# Fitting a nanobody to a TonB C-terminal domain

How do you grip a surface where oily and charged side chains sit close together? Covering a leucine or an aromatic ring is usually favorable, but covering an arginine or a glutamate strips away water that a polar partner must replace. A site spanning helix, strand and loop on a TonB C-terminal domain-containing protein from the Bacteroidota/Chlorobiota group posed this problem for a 116-residue nanobody.

Target: MAKSIFLLFFSFFLFSSAYSQDVLKSAEQMPEPVGGLKAFYDYISANLKYPEDAKAKKIEGRVHVTFIVEADGSLSNVQVSKGLGSGCDEEAIRLIKSAPKWSAGKQGGSPVRVEVTRPITFKL

Starting nanobody: EVQLVESGGGLVQAGGSLRLFCAASGFDFSYYEMAWLRQAPGKRREWVALIDYLGIPEYADSVKDRFTISRDNAKNTVSLQMNSLKPEDTAIYFCARETESGGLLWGQGTQVTVSS

A model of the two together, with the target as the first chain:
Amino acid sequence: MAKSIFLLFFSFFLFSSAYSQDVLKSAEQMPEPVGGLKAFYDYISANLKYPEDAKAKKIEGRVHVTFIVEADGSLSNVQVSKGLGSGCDEEAIRLIKSAPKWSAGKQGGSPVRVEVTRPITFKL
Amino acid sequence: EVQLVESGGGLVQAGGSLRLFCAASGFDFSYYEMAWLRQAPGKRREWVALIDYLGIPEYADSVKDRFTISRDNAKNTVSLQMNSLKPEDTAIYFCARETESGGLLWGQGTQVTVSS
């Protein structure tokens, strides 16, 4: 009896792990920042530290950051997909890694992992 | 309900100018990235210009230095000044709003026709 119960729990964990690894690029309900774009941009504005090299070179523009919104709303696998250089790419990654949770995407009413790309604007 | 209403399209000779307008309603305009897309007959819809919530523009290479996007947050409008128009600029032009997760919503469009 104990071995059979243990095997059932082990199988359940394997299913959960395999399901949670799928990452969609599109879902019935897409993930969104909690509090909407206003909250997201307020966070960026309050926390962005303009790199000194970029400031000296007067570099402005957008860094495109790609990340996963996890089923629990946490943000993971943060990468720059289109960079600006001069420290801006690293700052954009730092901002997303420290960002508040998002509302998770949903497929068939269930939370799913969704890949999104957001621009981070550097303006002097 | 979100509404994007384009205007200002028409017929113009090559080398001429047009200014497109987009009236936006149904959302908090100043927090949204806005864009212009276009679709020529038989072609896929392509990106033309965008302007972010801070007013920083970006342009497709094909229109850079000829087109200027601007926004007026007090009037909830986006405009596209199109100078030095070419026959290949002939298309339906769509005003678009970026969604929170990076998709697009767009209006019904306005026709621009550039005669050679």
């Amino acid at each position: 009896m104990a071995k059979s119960i243990f095997l059932l729990f082990f199988s359940f964990f394997l299913f959960s792990s395999a399901y949670s690894q799928d990452v969609l690029k599109s879902a019935e309900q897409m993930p969104e920042p909690v509090g909407g774009l206003k909250a997201f941009y307020d966070y960026i504005s309050a926390n962005l530290k303009y790199p000194e090299d970029a400031k000296a070179k007067k570099i402005e523009g957008r860094v495109h950051v790609t990340f996963i919104v996890e089923a629990d709303g946490s943000l993971s696998n943060v990468q720059v997909s289109k960079g600006l250089g001069s420290g801006c790419d690293e700052e954009a990654i730092r901002l997303i890694k420290s960002a508040p949770k998002w509302s998770a995407g949903k497929q068939g009413g269930s939370p799913v992992r969704v890949e999104v790309t957001r621009p981070i604007t550097f303006k002097l | 309900e979100v509404q994007l209403v384009e205007s200002g399209g028409g017929l113009v000779q090559a080398g001429g100018s047009l200014r497109l307008f987009c009236a936006a309603s149904g959302f908090d305009f100043s927090y949204y990235e806005m864009a212009w897309l276009r679709q020529a007959p038989g072609k896929r819809r392509e990106w033309v210009a965008l302007i972010d919530y801070l007013g920083i523009p970006e342009y497709a290479d094909s229109v850079k230095d000829r087109f200027t996007i601007s926004r007026d947050n007090a009037k909830n409008t986006v405009s596209l000044q199109m100078n030095s128009l070419k026959p290949e600029d002939t298309a339906i032009y769509f005003c678009a709003r970026e969604t929170e997760s990076g998709g697009l919503l767009w209006g019904q469009g306005t026709q621009v026709t550039v005669s050679s």

Every structure here was a computed model and every binding outcome a prediction, with nothing measured. Each variant made one substitution in the parent sequence, meaning the best design so far. Residues are numbered sequentially along each chain, not by an antibody scheme, and CDR1, CDR2 and CDR3 are the nanobody's binding loops.

## 1. Y53M

Under Y53M, predicted binding to the target was severely impaired. In the parent sequence, Y53 in CDR2 rested against Y41 on a target helix. With methionine there, the nanobody could not be placed reliably, suggesting that a flexible chain was a poor substitute for the flat tyrosine ring.

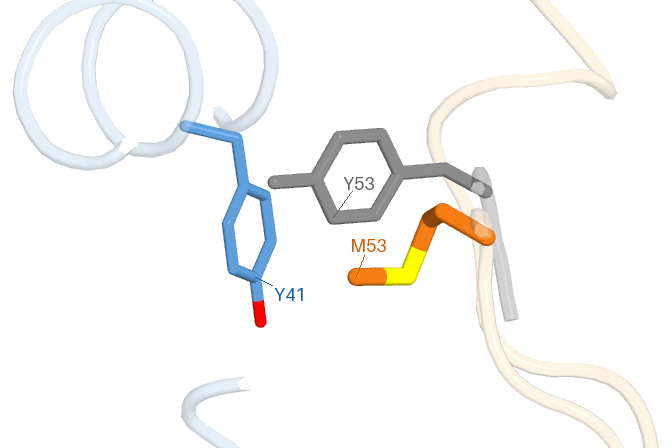
Y53M beside target Y41, with the old side chain in gray, the new one in orange and the target in blue. Only one of the repeated predictions is pictured each time, with dashes for its possible hydrogen bonds; the description keeps to bonds found in a majority of the models.

## 2. E98M

E98M was expected to leave binding about as it was. The CDR3 glutamate had formed a salt bridge with target R118, whereas methionine lay against target P119. Binder I56 and P57 gained backbone hydrogen bonds to target R62, while binder E33 lost its salt bridge to R62 and binder L54 its backbone hydrogen bond to target K123. Gains and losses may have canceled, and E98 stayed.

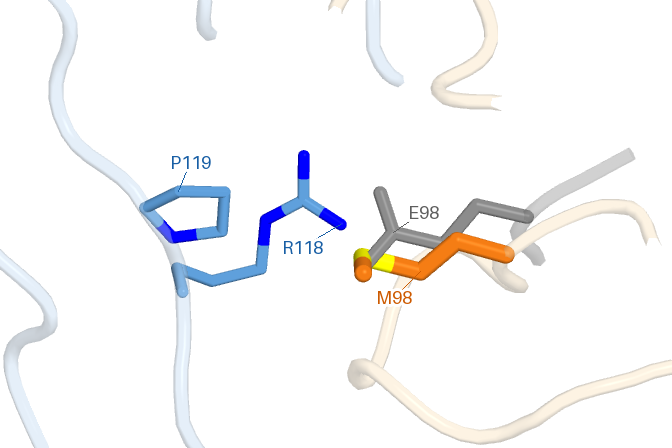
E98M with target R118 and P119.

## 3. Y32K

Once Y32K was in the sequence, predicted affinity was far lower. Y32 in CDR1 had covered L37 on the target helix, and the lysine variant gave no dependable complex. A charged side chain was probably a poor partner for that oily leucine.

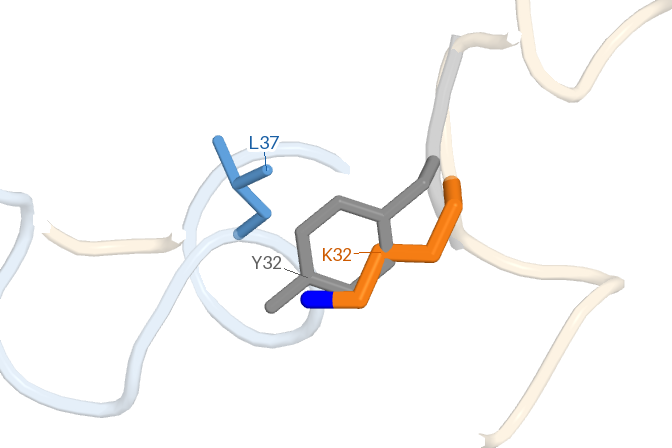
Y32K next to target L37.

## 4. Y32V

When Y32V was evaluated, it was predicted to bind more weakly than the parent sequence. Valine is hydrophobic, but no trustworthy arrangement emerged to show it taking over the contact with target L37. With lysine also faring poorly, the tyrosine's size and shape seemed to matter.

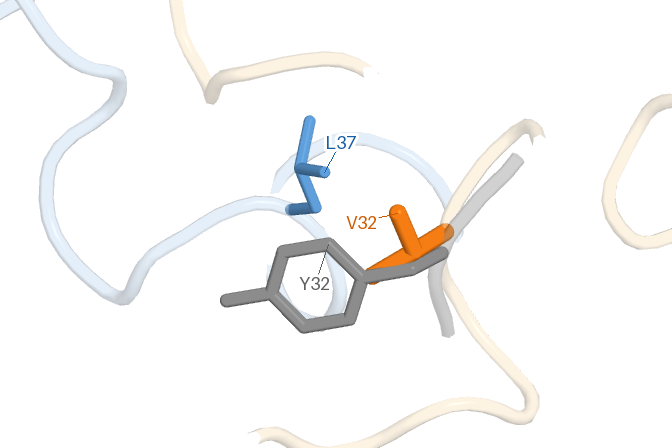
Y32V next to target L37.

## 5. D28E

Relative to the parent sequence, D28E was predicted to bind about the same. D28 in CDR1 had no consistent contact with the target, and the longer glutamate only grazed target K38. So slight an encounter between opposite charges apparently added little, and D28 stayed.

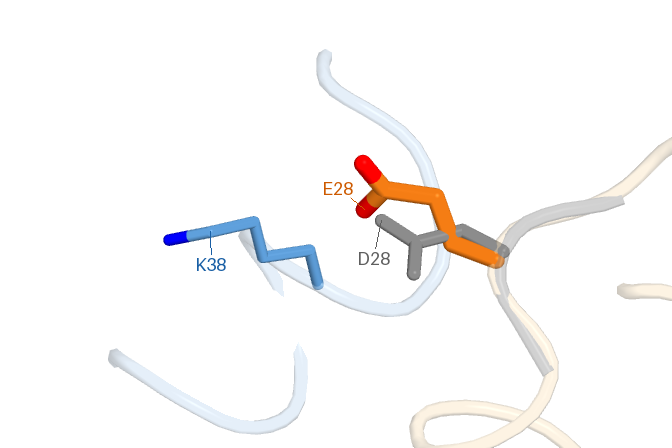
D28E near target K38.

## 6. Y53V

Computed affinity for the target after Y53V was reduced. A short, branched side chain replaced the ring that had met target Y41, and the nanobody's position became uncertain. As with methionine, hydrophobic character alone appeared insufficient.

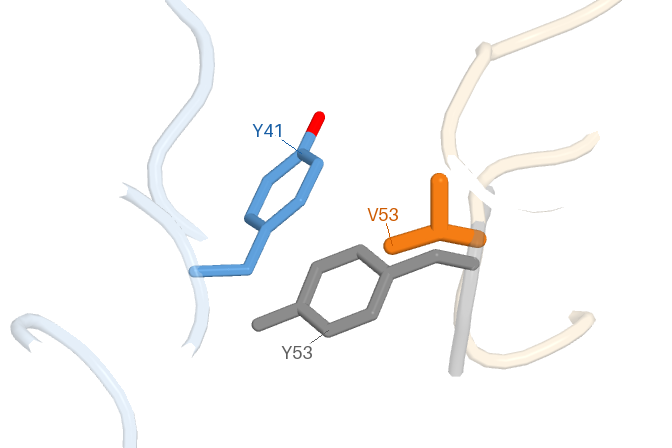
Y53V with target Y41.

## 7. Y53R

Modeled binding under Y53R was impaired. Arginine still lay against target Y41, as its flat guanidinium group often does with aromatic rings. Keeping the contact was not enough, perhaps because arginine is more flexible and more costly to remove from water than tyrosine.

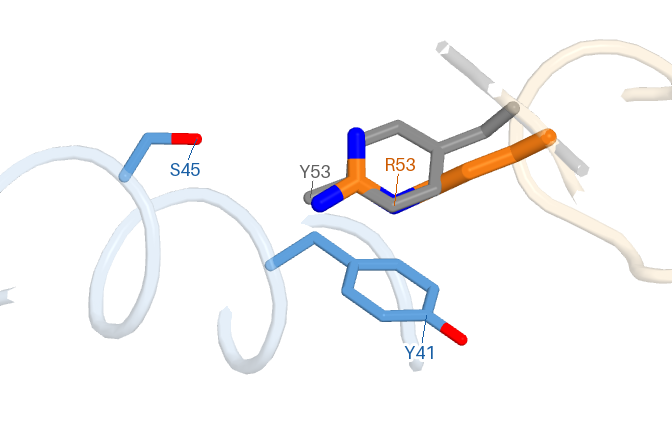
Y53R with target Y41 and S45.

## 8. Y53F

Y53F was expected to weaken binding. Phenylalanine kept the ring that had met target Y41 and lacked only the hydroxyl, yet it yielded no reliable complex. That implied a role for the hydroxyl, although the parent's contacts did not reveal one. Y53 remained.

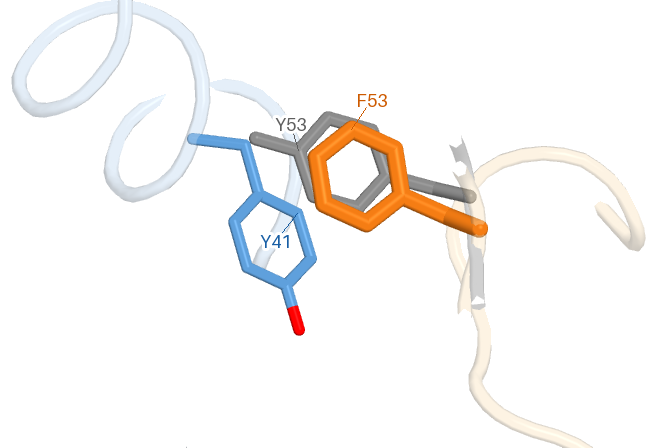
Y53F with target Y41.

## 9. T99S

With T99S in the sequence, predicted affinity was lower. T99 in CDR3 had only brushed target R118, and the serine variant had no well-defined placement. That faint contact did not explain the loss, though threonine's extra methyl group may have helped shape the loop.

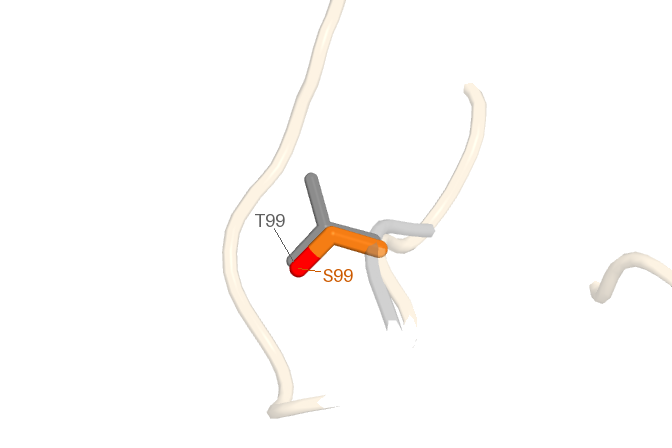
T99S, with no target residue close enough to draw.

## 10. D52F

On evaluation, D52F was predicted to bind more weakly than the parent sequence. D52 in CDR2 had made a hydrogen bond to T121 on a target strand, and the variant could not be positioned with any certainty. Phenylalanine cannot make that bond, and its bulk may also have crowded the site.

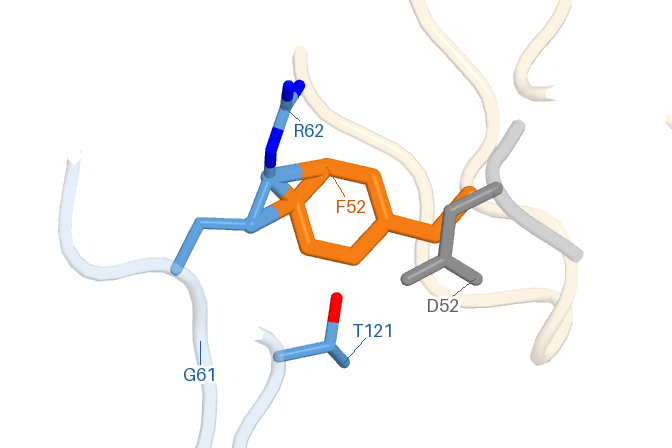
D52F with target G61, R62 and T121.

## 11. E33Q

Compared with the parent sequence, E33Q was predicted to bind about equally well. The CDR1 salt bridge to target R62 gave way to glancing contacts with target R62 and P119, while binder I56 gained a backbone hydrogen bond to R62. Either that bond compensated or the bridge had been worth little. E33 stayed.

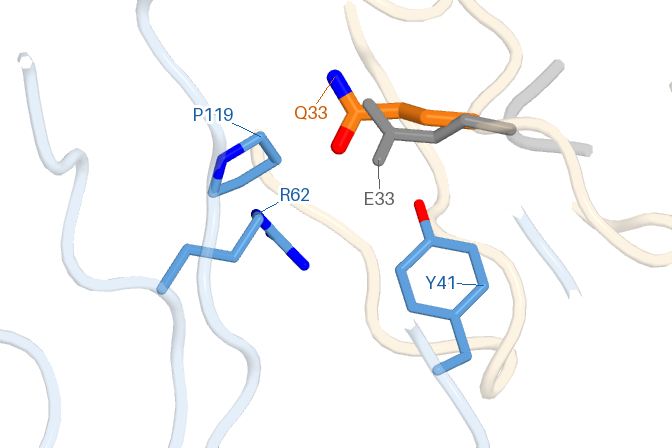
E33Q with target Y41, R62 and P119.

## 12. I56F

Predicted affinity after I56F was greatly improved. The CDR2 isoleucine had touched target T121 and K123. Phenylalanine reached both and extended across target E60, G61 and R62. Elsewhere, binder E98 gained contact with target L37, and binder E100 lost its backbone hydrogen bond to target R118.

A broad ring plausibly suited this patch because glycine leaves the backbone accessible, and even charged neighbors offer hydrocarbon stems to lean on. This variant became the parent sequence.

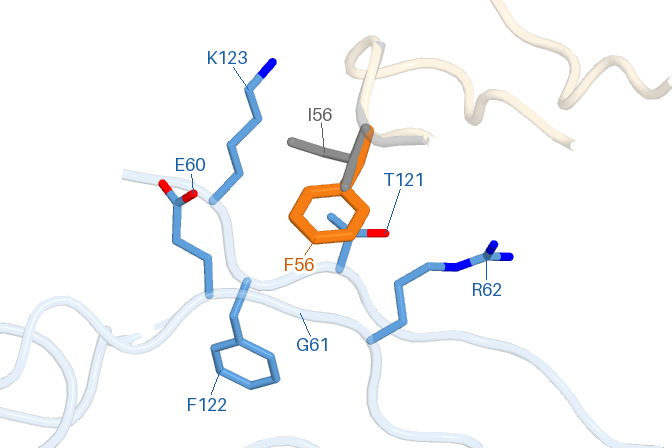
I56F with target E60, G61, R62, T121, F122 and K123.

## 13. D52R

Under D52R, computed binding was badly impaired. The small acid that had bonded to target T121 became a long cation, and no credible complex resulted. Both replacements at this position were larger than aspartate, suggesting limited room, and arginine may also have been repelled by target R62.

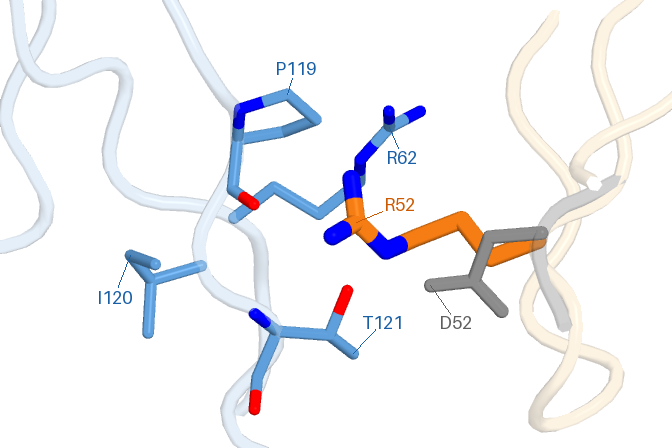
D52R laid onto the parent's pose, with target R62, P119, I120 and T121.

## 14. G55D

G55D was expected to improve binding. Both glycine and aspartate at this CDR2 position only skimmed target K123, so direct contacts did not explain the gain. Longer-range attraction to the lysine or a steadier loop could have contributed. D55 joined F56 in the parent sequence.

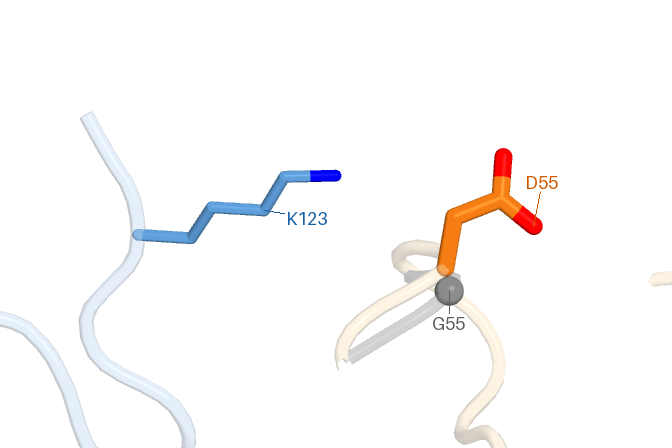
G55D near target K123.

## 15. Y31D

Once Y31D was in place, predicted affinity was essentially unchanged. Tyrosine and aspartate at this CDR1 position both sat against K38 on the target helix. Charge attraction may have made up for the lost ring, or the contact may have mattered little. Y31 was retained.

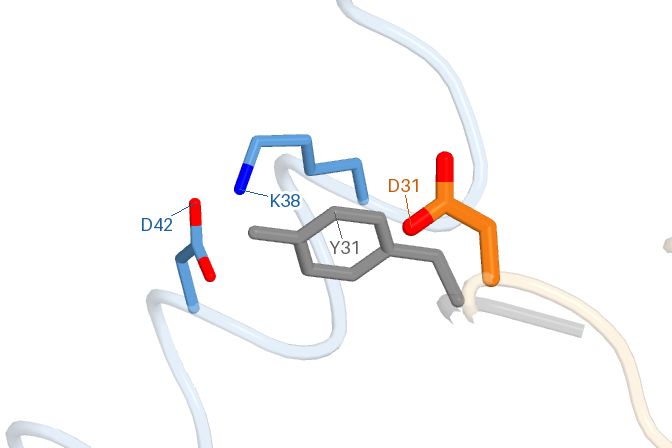
Y31D with target K38 and D42.

## 16. P57I

When evaluated, P57I was predicted to bind more strongly than the parent sequence. Neither residue at this CDR2 position made lasting contact with the target. In CDR3, however, T99 and E100 gained backbone hydrogen bonds to target R118, and E100 settled against target P33. Binder E58 lost its packing against target R62 but kept the salt bridge.

The benefit was presumably indirect: removing proline's backbone constraint may have let the nanobody seat differently. I57 was carried forward.

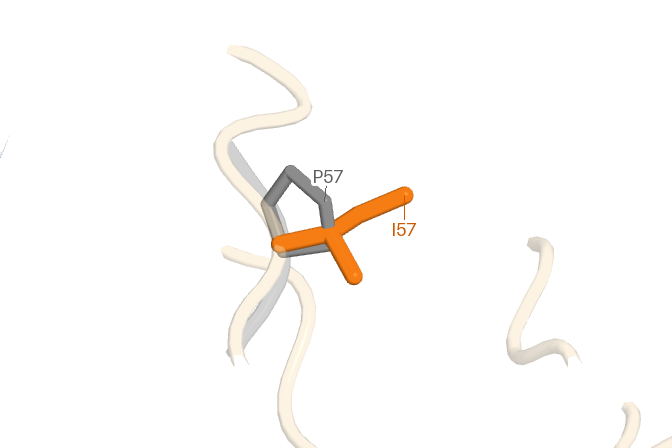
P57I, with no target residue near enough to show.

## The resulting design

The best design combined G55D, I56F and P57I, three neighbors in CDR2. It was predicted to bind far better than the starting nanobody, and its interface was modeled with confidence.

Final nanobody: EVQLVESGGGLVQAGGSLRLFCAASGFDFSYYEMAWLRQAPGKRREWVALIDYLDFIEYADSVKDRFTISRDNAKNTVSLQMNSLKPEDTAIYFCARETESGGLLWGQGTQVTVSS

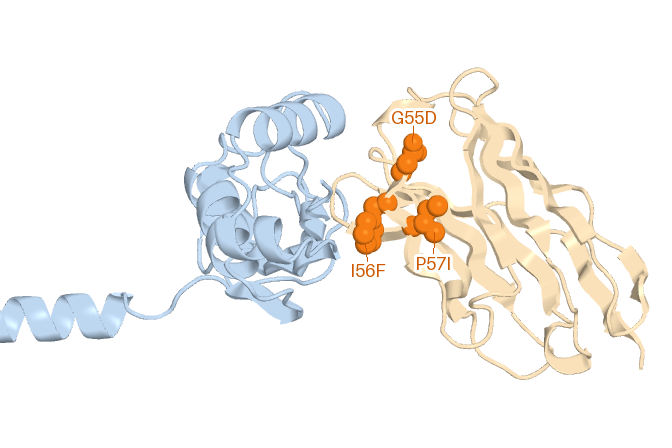
The whole final complex, with the target in pale blue, the binder in pale orange and the G55D, I56F and P57I side chains as orange spheres.

## What this target wants from a binder

The predictions favored aromatic side chains at three binder positions: Y32 against target L37, Y53 against target Y41, and F56 across target E60, G61, R62 and T121. They also favored a small hydrogen-bonding residue, D52, facing target T121. Aspartate at 55, isoleucine at 57 and threonine at 99 were preferred despite little direct side-chain contact.

Binder E33 and E58 paired with target R62, and binder E98 with target R118, but the bridges from 33 and 98 could each be traded for other contacts at little predicted cost. Binder positions 28 and 31 also tolerated the substitutions tried.

The models argued against replacing the binder's tyrosines at 32 and 53, even with phenylalanine at 53, against bulky residues at 52, especially arginine, and against trimming T99 to serine.